Substitutions in a nanobody against a DUF4174 protein

The target is a DUF4174 domain-containing protein from Bacteriovoracales, and the sequence shown may be just one domain of it. The site combines a loop running into a strand with the face of a nearby helix.

Target sequence: MNSVILFSFLISGMLFSGEFRVIQCDETYHNLQSKVLKKNKFLAKDLKLQLQLKKEIQGCQLIGLDGGVKASSKKIFKLETLEALINSMPMRQAELREQGQNN

Starting nanobody: QVQLVESGGGSVQAGGSLRLSCAASGNISIIAIMGWFRQGPGKEREGVASINTKFGFTYYTDSVKGRFTISQDNAKNTIYLQMNSLKPEDTAMYFCAGSKSPDDLRPLPGLYDYWGRGTQVTVSS

Predicted starting complex, target first:
């Protein structure tokens, strides 16, 4: 087995974890949270939000680009509340600077 | 400097309730997350609950979900831990802690910069 194969898995895992913020919701709230994201699809895309089912939790939680838990809720998240939180984070500020430079 | 002072500990029967308080003073504007931790006899210190002080988001470890509630009173610079349906395994020294970083709500001891001295909670059968 050559080392190139091993490193491709590690690189892929790093890129996946750093590309999107993930909202994880249990079975009760996953579909309700999906409707909120679809209703606000441009903002959800701008914030790099993806939705994931996670049966092991109760309610919903937000995982940031660095893998940290940024928020937790017994129910769904309102997108404007997530926007305010995310915009306060250093990684989001760096994102916005890059977007301004790239136009 | 930040100072954190816990109060409200004591002894109760199983099934009972207690409310812990943690008053923060000093340069508290630098604190992004406040949390409760506990250390039982012969055990490592573990996280219990946390709150993002600006946005109010909370996190609970699984063993206390549904029984414990963290809250804050910004006017008094105080957080609370309402502990209901107490069990003997909740017996521990409870610590208030503060983190300068908002990066992770999970109450992991290594992420916290400021610590109170603790208050004892004892739950008897």
């Amino acid at each position: 087995m050559n080392s190139v194969i091993l490193f491709s898995f590690l690189i892929s895992g790093m890129l996946f974890s750093g590309e999107f913020r993930v909202i994880q919701c249990d079975e009760t709230y996953h579909n309700l949270q999906s409707k909120v994201l679809k209703k606000n699809k441009f903002l959800a895309k701008d914030l790099k939000l993806q939705l994931q089912l996670k049966k092991e939790i109760q309610g919903c939680q937000l995982i940031g680009l660095d893998g940290g838990v940024k928020a937790s809720s017994k129910k769904i998240f309102k997108l404007e509340t997530l926007e305010a939180l995310i915009n306060s984070m250093p990684m989001r500020q760096a994102e916005l600077r890059e977007q301004g430079q790239n136009n | 400097q930040v100072q954190l002072v816990e109060s409200g500990g004591g002894s109760v029967q199983a099934g009972g309730s207690l409310r812990l308080s943690c008053a923060a003073s000093g340069n508290i504007s630098i604190i992004a997350i406040m949390g409760w931790f506990r250390q039982g006899p012969g055990k490592e210190r573990e996280g219990v609950a946390s709150i993002n002080t600006k946005f109010g988001f909370t996190y609970y470890t699984d063993s206390v979900k549904g029984r414990f509630t963290i809250s804050q009173d910004n006017a008094k610079n105080t957080i609370y831990l309402q502990m209901n349906s107490l069990k003997p395994e909740d017996t521990a020294m409870y610590f208030c802690a503060g983190s300068k970083s908002p990066d992770d709500l999970r109450p992991l001891p290594g992420l916290y910069d400021y610590w109170g001295r603790g208050t004892q909670v004892t739950v008897s059968s």

Residues are numbered sequentially along each chain, without an antibody numbering scheme. The nanobody's CDR2 meets the target's helix around Leu85 and the neighbouring strand, while CDR3 lies along target Asp66 to Ala71. All substitutions are in the binder. Every structure and outcome here is computed, and none is measured.

Variant 1. Y59R replaces a CDR2 tyrosine that rests against target Val69. The variant scores far below the starting design in the prediction, and no reliable pose emerges. A flexible, charged arginine is probably a poor substitute for a flat ring over this nonpolar side chain.

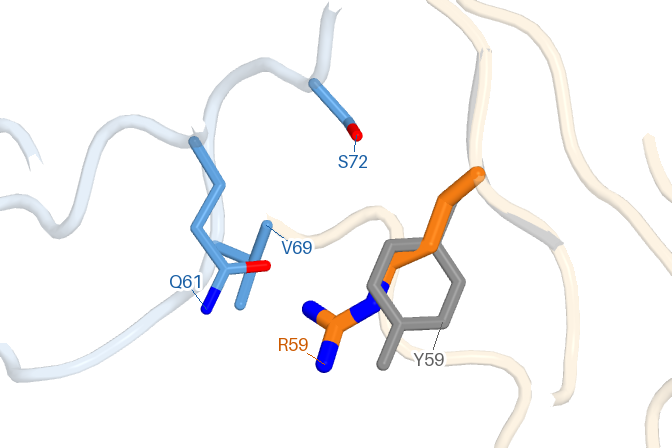
Y59R overlaid on the earlier pose near target Gln61, Val69 and Ser72, with the old side chain gray, the new one orange and target residues blue. Each close-up shows one of several predicted models, with close polar atoms joined by dashes; the text follows the consensus of the predictions, so the two can differ.

Variant 2. F57T+D104Q changes both loops. Phe57 sits among target Ala71, Phe77, Thr81 and Leu85, while Asp104 lies against Gly68 and hydrogen-bonds to the Val69 backbone. The pair comes out far behind in the prediction, with no dependable placement. Threonine may underfill the hydrophobic patch and glutamine gives up a charged acceptor, but the effects cannot be separated.

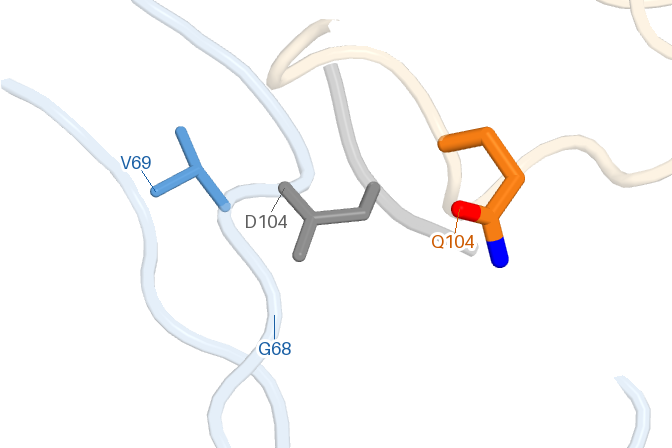
D104Q overlaid on the earlier pose, beside target Gly68 and Val69.

Variant 3. F55W+R106V alters Phe55, which covers Ala84, Leu85 and Ser88 on the target helix, and Arg106, which leans on target Val69. Predicted binding falls far below the start, and the pose is uncertain. Tryptophan could be too bulky, valine too short, or both.

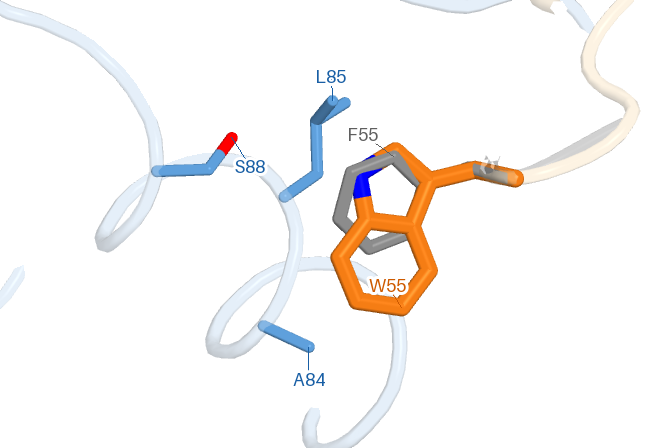
F55W overlaid on the earlier pose, with target Ala84, Leu85 and Ser88.

Variant 4. F55S changes only the ring on that helix face. It comes out far behind in the prediction and has no convincing pose. A small, polar serine presumably leaves target Ala84 and Leu85 uncovered.

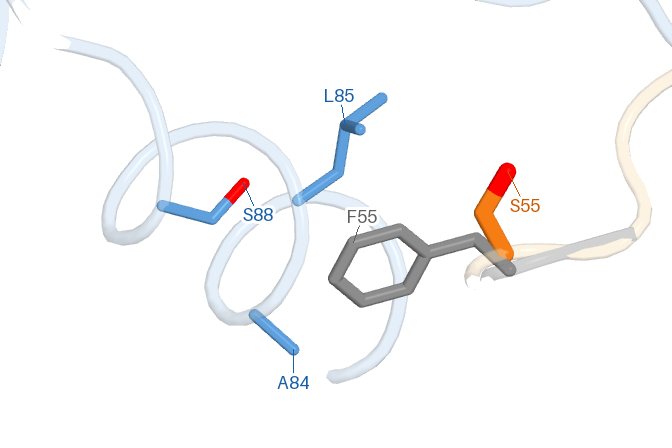
F55S overlaid on the earlier pose, facing target Ala84, Leu85 and Ser88.

Variant 5. D104E+P109R lengthens the acid beside target Gly68 and Val69 and replaces a CDR3 proline that has no lasting target contact. This variant scores above the start in the prediction and becomes the running best. Glu104 keeps the Gly68 contact and the hydrogen bond to the Val69 backbone, and Arg109 makes no consistent contact. The contacts do not explain the gain, and neither substitution can be credited alone.

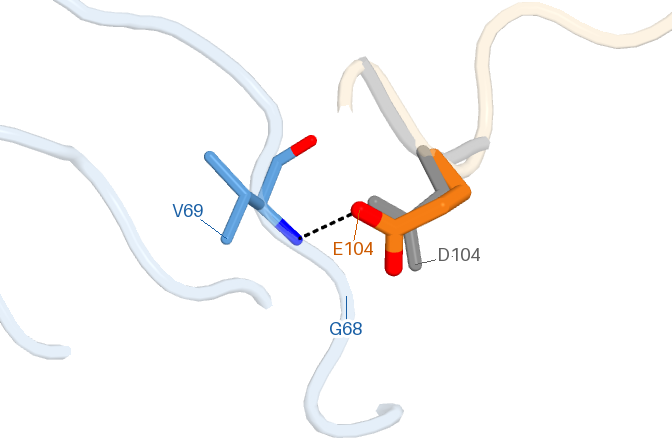
D104E beside target Gly68 and Val69.

Variant 6. F57W enlarges the ring lodged among target Ala71, Phe77, Thr81 and Leu85. The prediction puts it far behind the running best, without a trustworthy pose. The space between strand and helix probably fits a phenyl ring but not the larger indole.

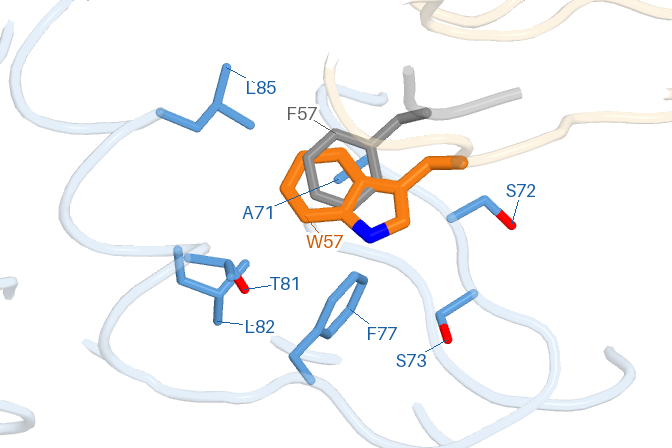
F57W among target residues including Ala71, Phe77, Thr81 and Leu85.

Variant 7. F55L+T58S replaces the ring on the target helix and a threonine that only grazes target Ser72. The modelled complex scores far below the running best, and its arrangement is unreliable. Leucine may lack the ring's broad surface, although losing threonine's branch could also unsettle CDR2.

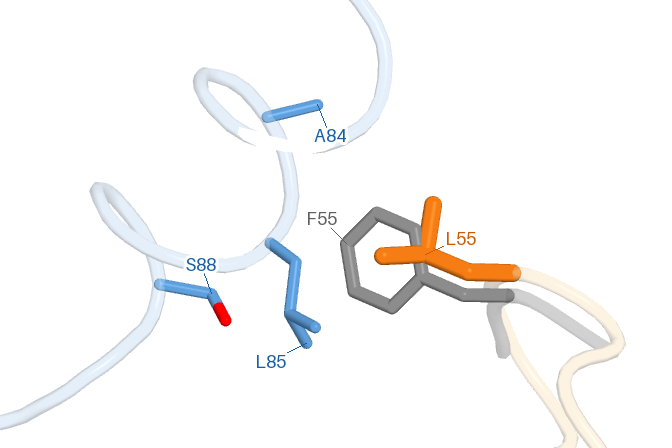
F55L with target Ala84, Leu85 and Ser88.

Variant 8. D103I replaces a CDR3 aspartate that forms a salt bridge and a backbone hydrogen bond with target Lys70, and also sits near the like-charged target Asp66. It comes out ahead in the prediction and is the new running best. Ile103 retains the backbone bond and packs against target Pro90, and binder Pro102 now meets target Met89. Relief from repulsion, together with the added nonpolar contact, apparently outweighs the lost salt bridge.

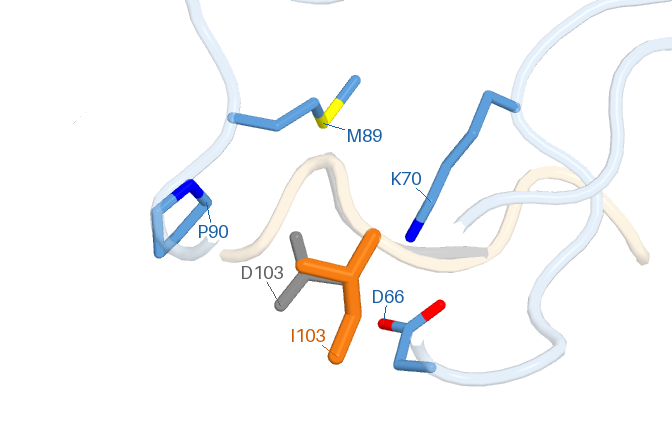
D103I with target Asp66, Lys70, Met89 and Pro90.

Variant 9. I103L moves the branch point of the side chain touching target Pro90. The variant comes out about level in the prediction, and Ile103 stays. Leu103 keeps the backbone bond to Lys70 but loses the Pro90 contact. This suggests that being uncharged near Asp66 matters more than touching Pro90.

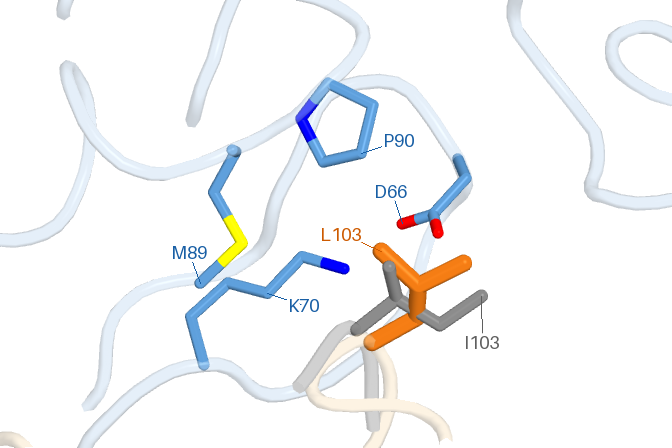
I103L with target Asp66, Lys70, Met89 and Pro90.

Variant 10. E104M replaces the glutamate that lies on target Gly68 and bonds to the Val69 backbone. It scores far below the running best in the prediction, and no clear pose is found. Methionine has similar length but no carboxylate, so that hydrogen bond is probably an important anchor.

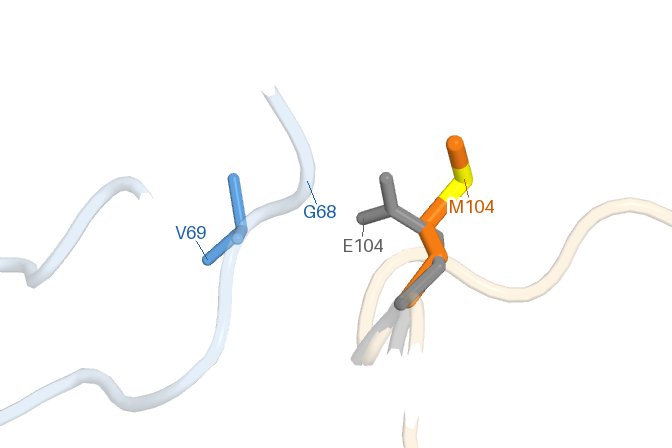
E104M overlaid on the earlier pose, next to target Gly68 and Val69.

Variant 11. Y59G+I103V removes the ring on target Val69 and shortens the side chain at target Pro90. The pair lands far behind in the prediction, with its position on the target unresolved. Tyr59 is the likelier cause, given variant 1 and the dispensable Pro90 contact in variant 9, but valine is not tested alone.

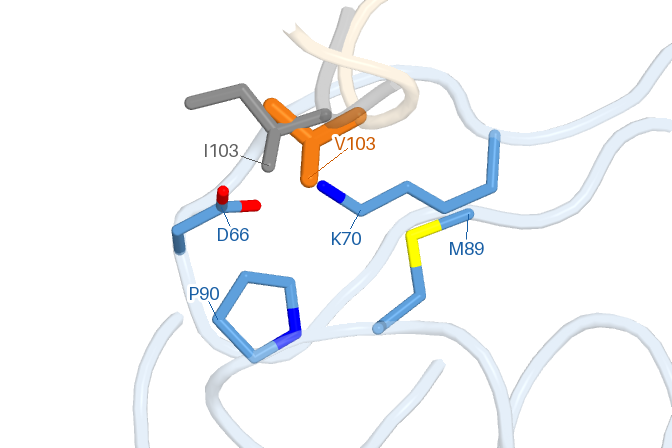
I103V overlaid on the earlier pose, with target Asp66, Lys70, Met89 and Pro90.

Variant 12. F55L+E104F changes the ring on the target helix and the acid bonded to the target's Val69 backbone. The computed result is far below the running best, with no credible pose. A phenylalanine side chain cannot make that hydrogen bond, and leucine may cover the helix poorly. Either could be enough.

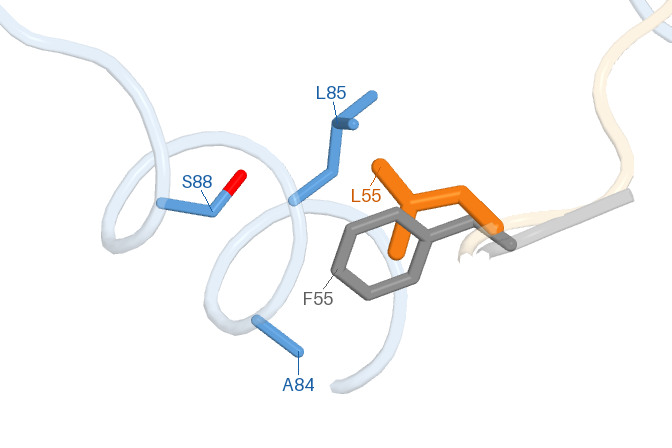
F55L overlaid on the earlier pose, by target Ala84, Leu85 and Ser88.

Variant 13. N52I+E104P replaces a CDR2 asparagine that brushes target Leu85, along with the glutamate at target Gly68 and Val69. It comes out far behind in the prediction and does not settle into a reliable pose. Proline removes the carboxylate and constrains the backbone, a plausible cause, while the share due to Ile52 is unknown.

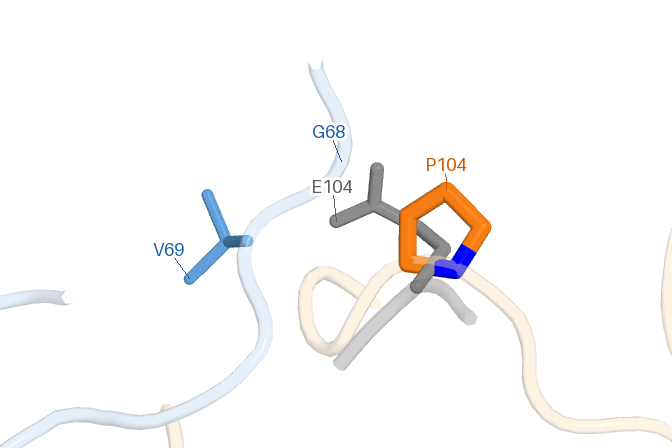
E104P overlaid on the earlier pose, near target Gly68 and Val69.

Variant 14. T58E+L111R changes the threonine in marginal contact with target Ser72 and a CDR3 leucine with no persistent target contact. The prediction places the pair ahead, and both substitutions join the running best. Glu58 still only skims Ser72, and Arg111 gains no stable partner on the target. Loop shape or surface charge might contribute, but the contacts offer no explanation.

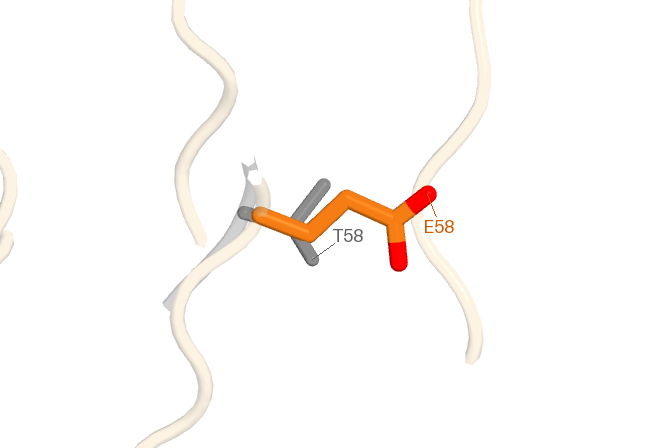
T58E, with no target residue close enough to be drawn.

Variant 15. I103D+E104D restores the original aspartates in place of the isoleucine at target Pro90 and the glutamate at target Gly68 and Val69. It scores below the running best in the prediction. Asp104 makes the same contacts as glutamate. Asp103 regains the Lys70 salt bridge but again sits near Asp66, and the packing on target Pro90 and Met89 disappears. This mirrors variant 8 and points toward position 103, without excluding a role for 104.

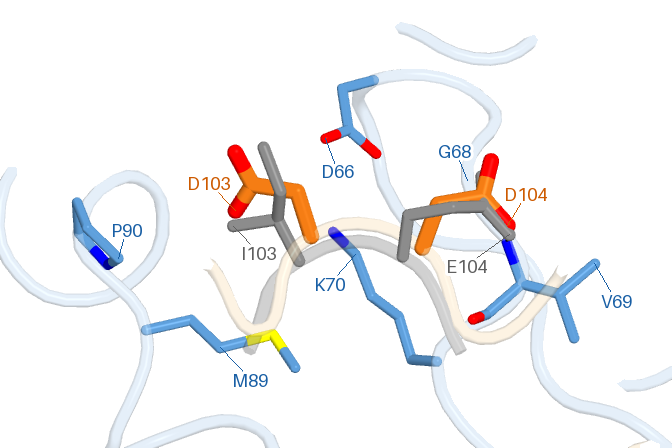
I103D+E104D with target Asp66, Gly68, Val69, Lys70, Met89 and Pro90.

Variant 16. I103D+P107V replaces the isoleucine at target Pro90 and a CDR3 proline that has no regular target contact. The variant is far behind in the prediction, and the pose becomes doubtful. Other designs with Asp103 keep their pose, so Pro107 may help hold the loop in shape, though it is never changed alone.

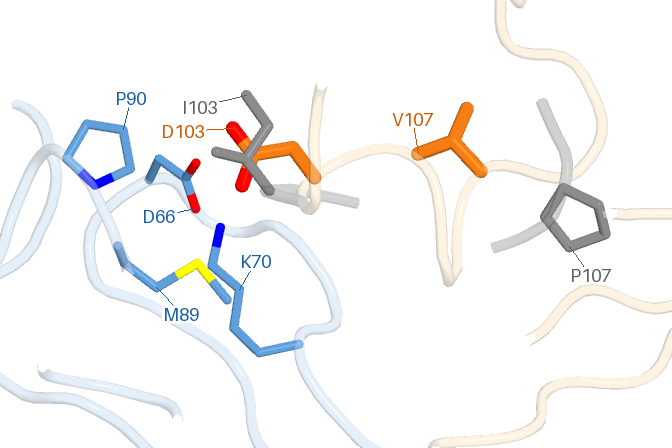
I103D overlaid on the earlier pose, with target Asp66, Lys70, Met89 and Pro90.

Variant 17. R106S shortens the arginine lying against target Val69. Predicted binding drops far below the running best, with no well-defined pose. Arginine's long aliphatic stem probably supplies packing that serine cannot reach, which also fits the valine in variant 3.

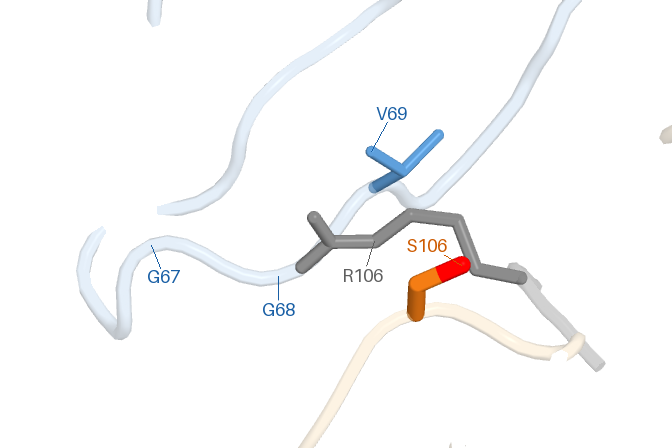
R106S overlaid on the earlier pose, beside target Gly67, Gly68 and Val69.

Variant 18. F55M puts a flexible chain in place of the ring on target Ala84, Leu85 and Ser88. It comes out behind in the prediction. Met55 still packs against Ala84 and Leu85 but misses Ser88, and binder Leu105 loses its packing on target Val69. Methionine seems to reproduce only part of the ring's fit.

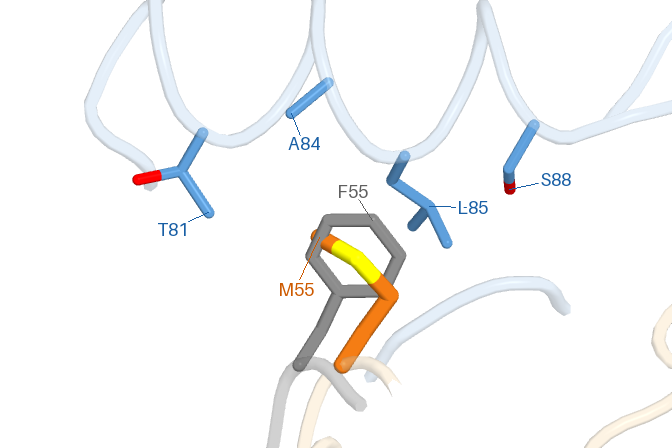
F55M with target Thr81, Ala84, Leu85 and Ser88.

Variant 19. I103E replaces the isoleucine that touches target Pro90 and bonds through its backbone to Lys70. The variant scores below the running best in the prediction. Glu103 keeps both contacts but brings negative charge near target Asp66, and binder Tyr59 loses its contact with Val69. Since Pro90 packing survives, repulsion is the likely cost.

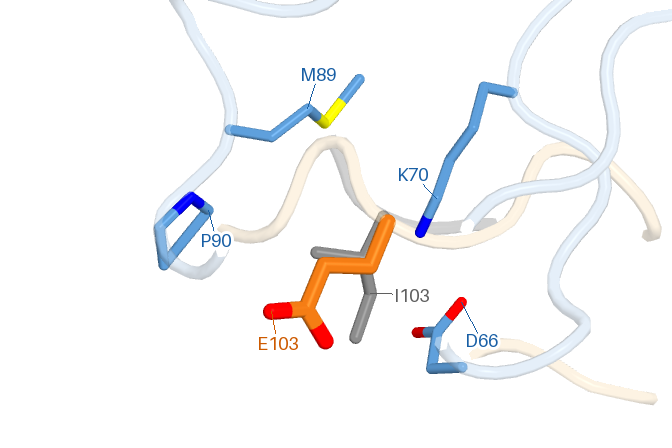
I103E with target Asp66, Lys70, Met89 and Pro90.

The best design overall is variant 14, which carries T58E+D103I+D104E+P109R+L111R. It scores far above the starting nanobody in the prediction, and its interface is modelled with confidence.

Final sequence: QVQLVESGGGSVQAGGSLRLSCAASGNISIIAIMGWFRQGPGKEREGVASINTKFGFEYYTDSVKGRFTISQDNAKNTIYLQMNSLKPEDTAMYFCAGSKSPIELRPLRGRYDYWGRGTQVTVSS

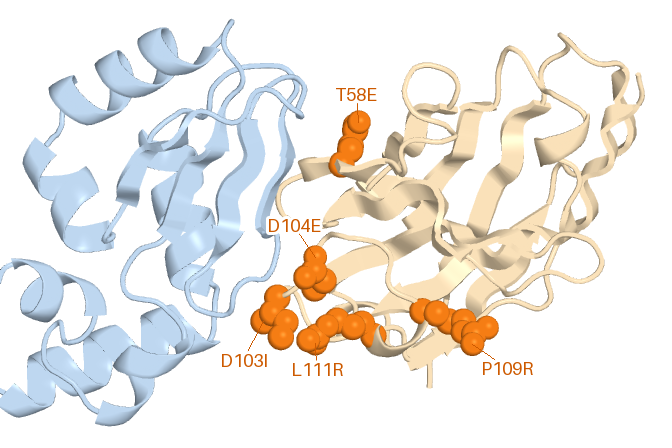
The whole final complex, with the target pale blue, the binder pale orange and the side chains that differ from the start as orange spheres.

Against this target, the predictions favor closely fitting aromatic side chains in CDR2: Phe55 on the helix at target Ala84, Leu85 and Ser88, Phe57 among target Ala71, Phe77, Thr81 and Leu85, and Tyr59 on target Val69. Every variant that alters one of these rings falls behind, including those with a larger ring.

In CDR3, the predictions favor an uncharged aliphatic residue, isoleucine or leucine, at 103, and an acid at 104 to hydrogen-bond with the target's Val69 backbone. Arg106 offers a long side chain against Val69. Leu105, never varied, bonds backbone to backbone with Val69 and packs along target Val69 to Ala71, while Pro102 meets target Met89. Glu58, Arg109 and Arg111 arrive in favorable pairs, but their individual value is unknown.

The changes to avoid, by these predictions, are negative charge at 103 near target Asp66, loss of the carboxylate at 104, a short side chain at 106, replacement of the contacting CDR2 rings and, more tentatively, removal of Pro107.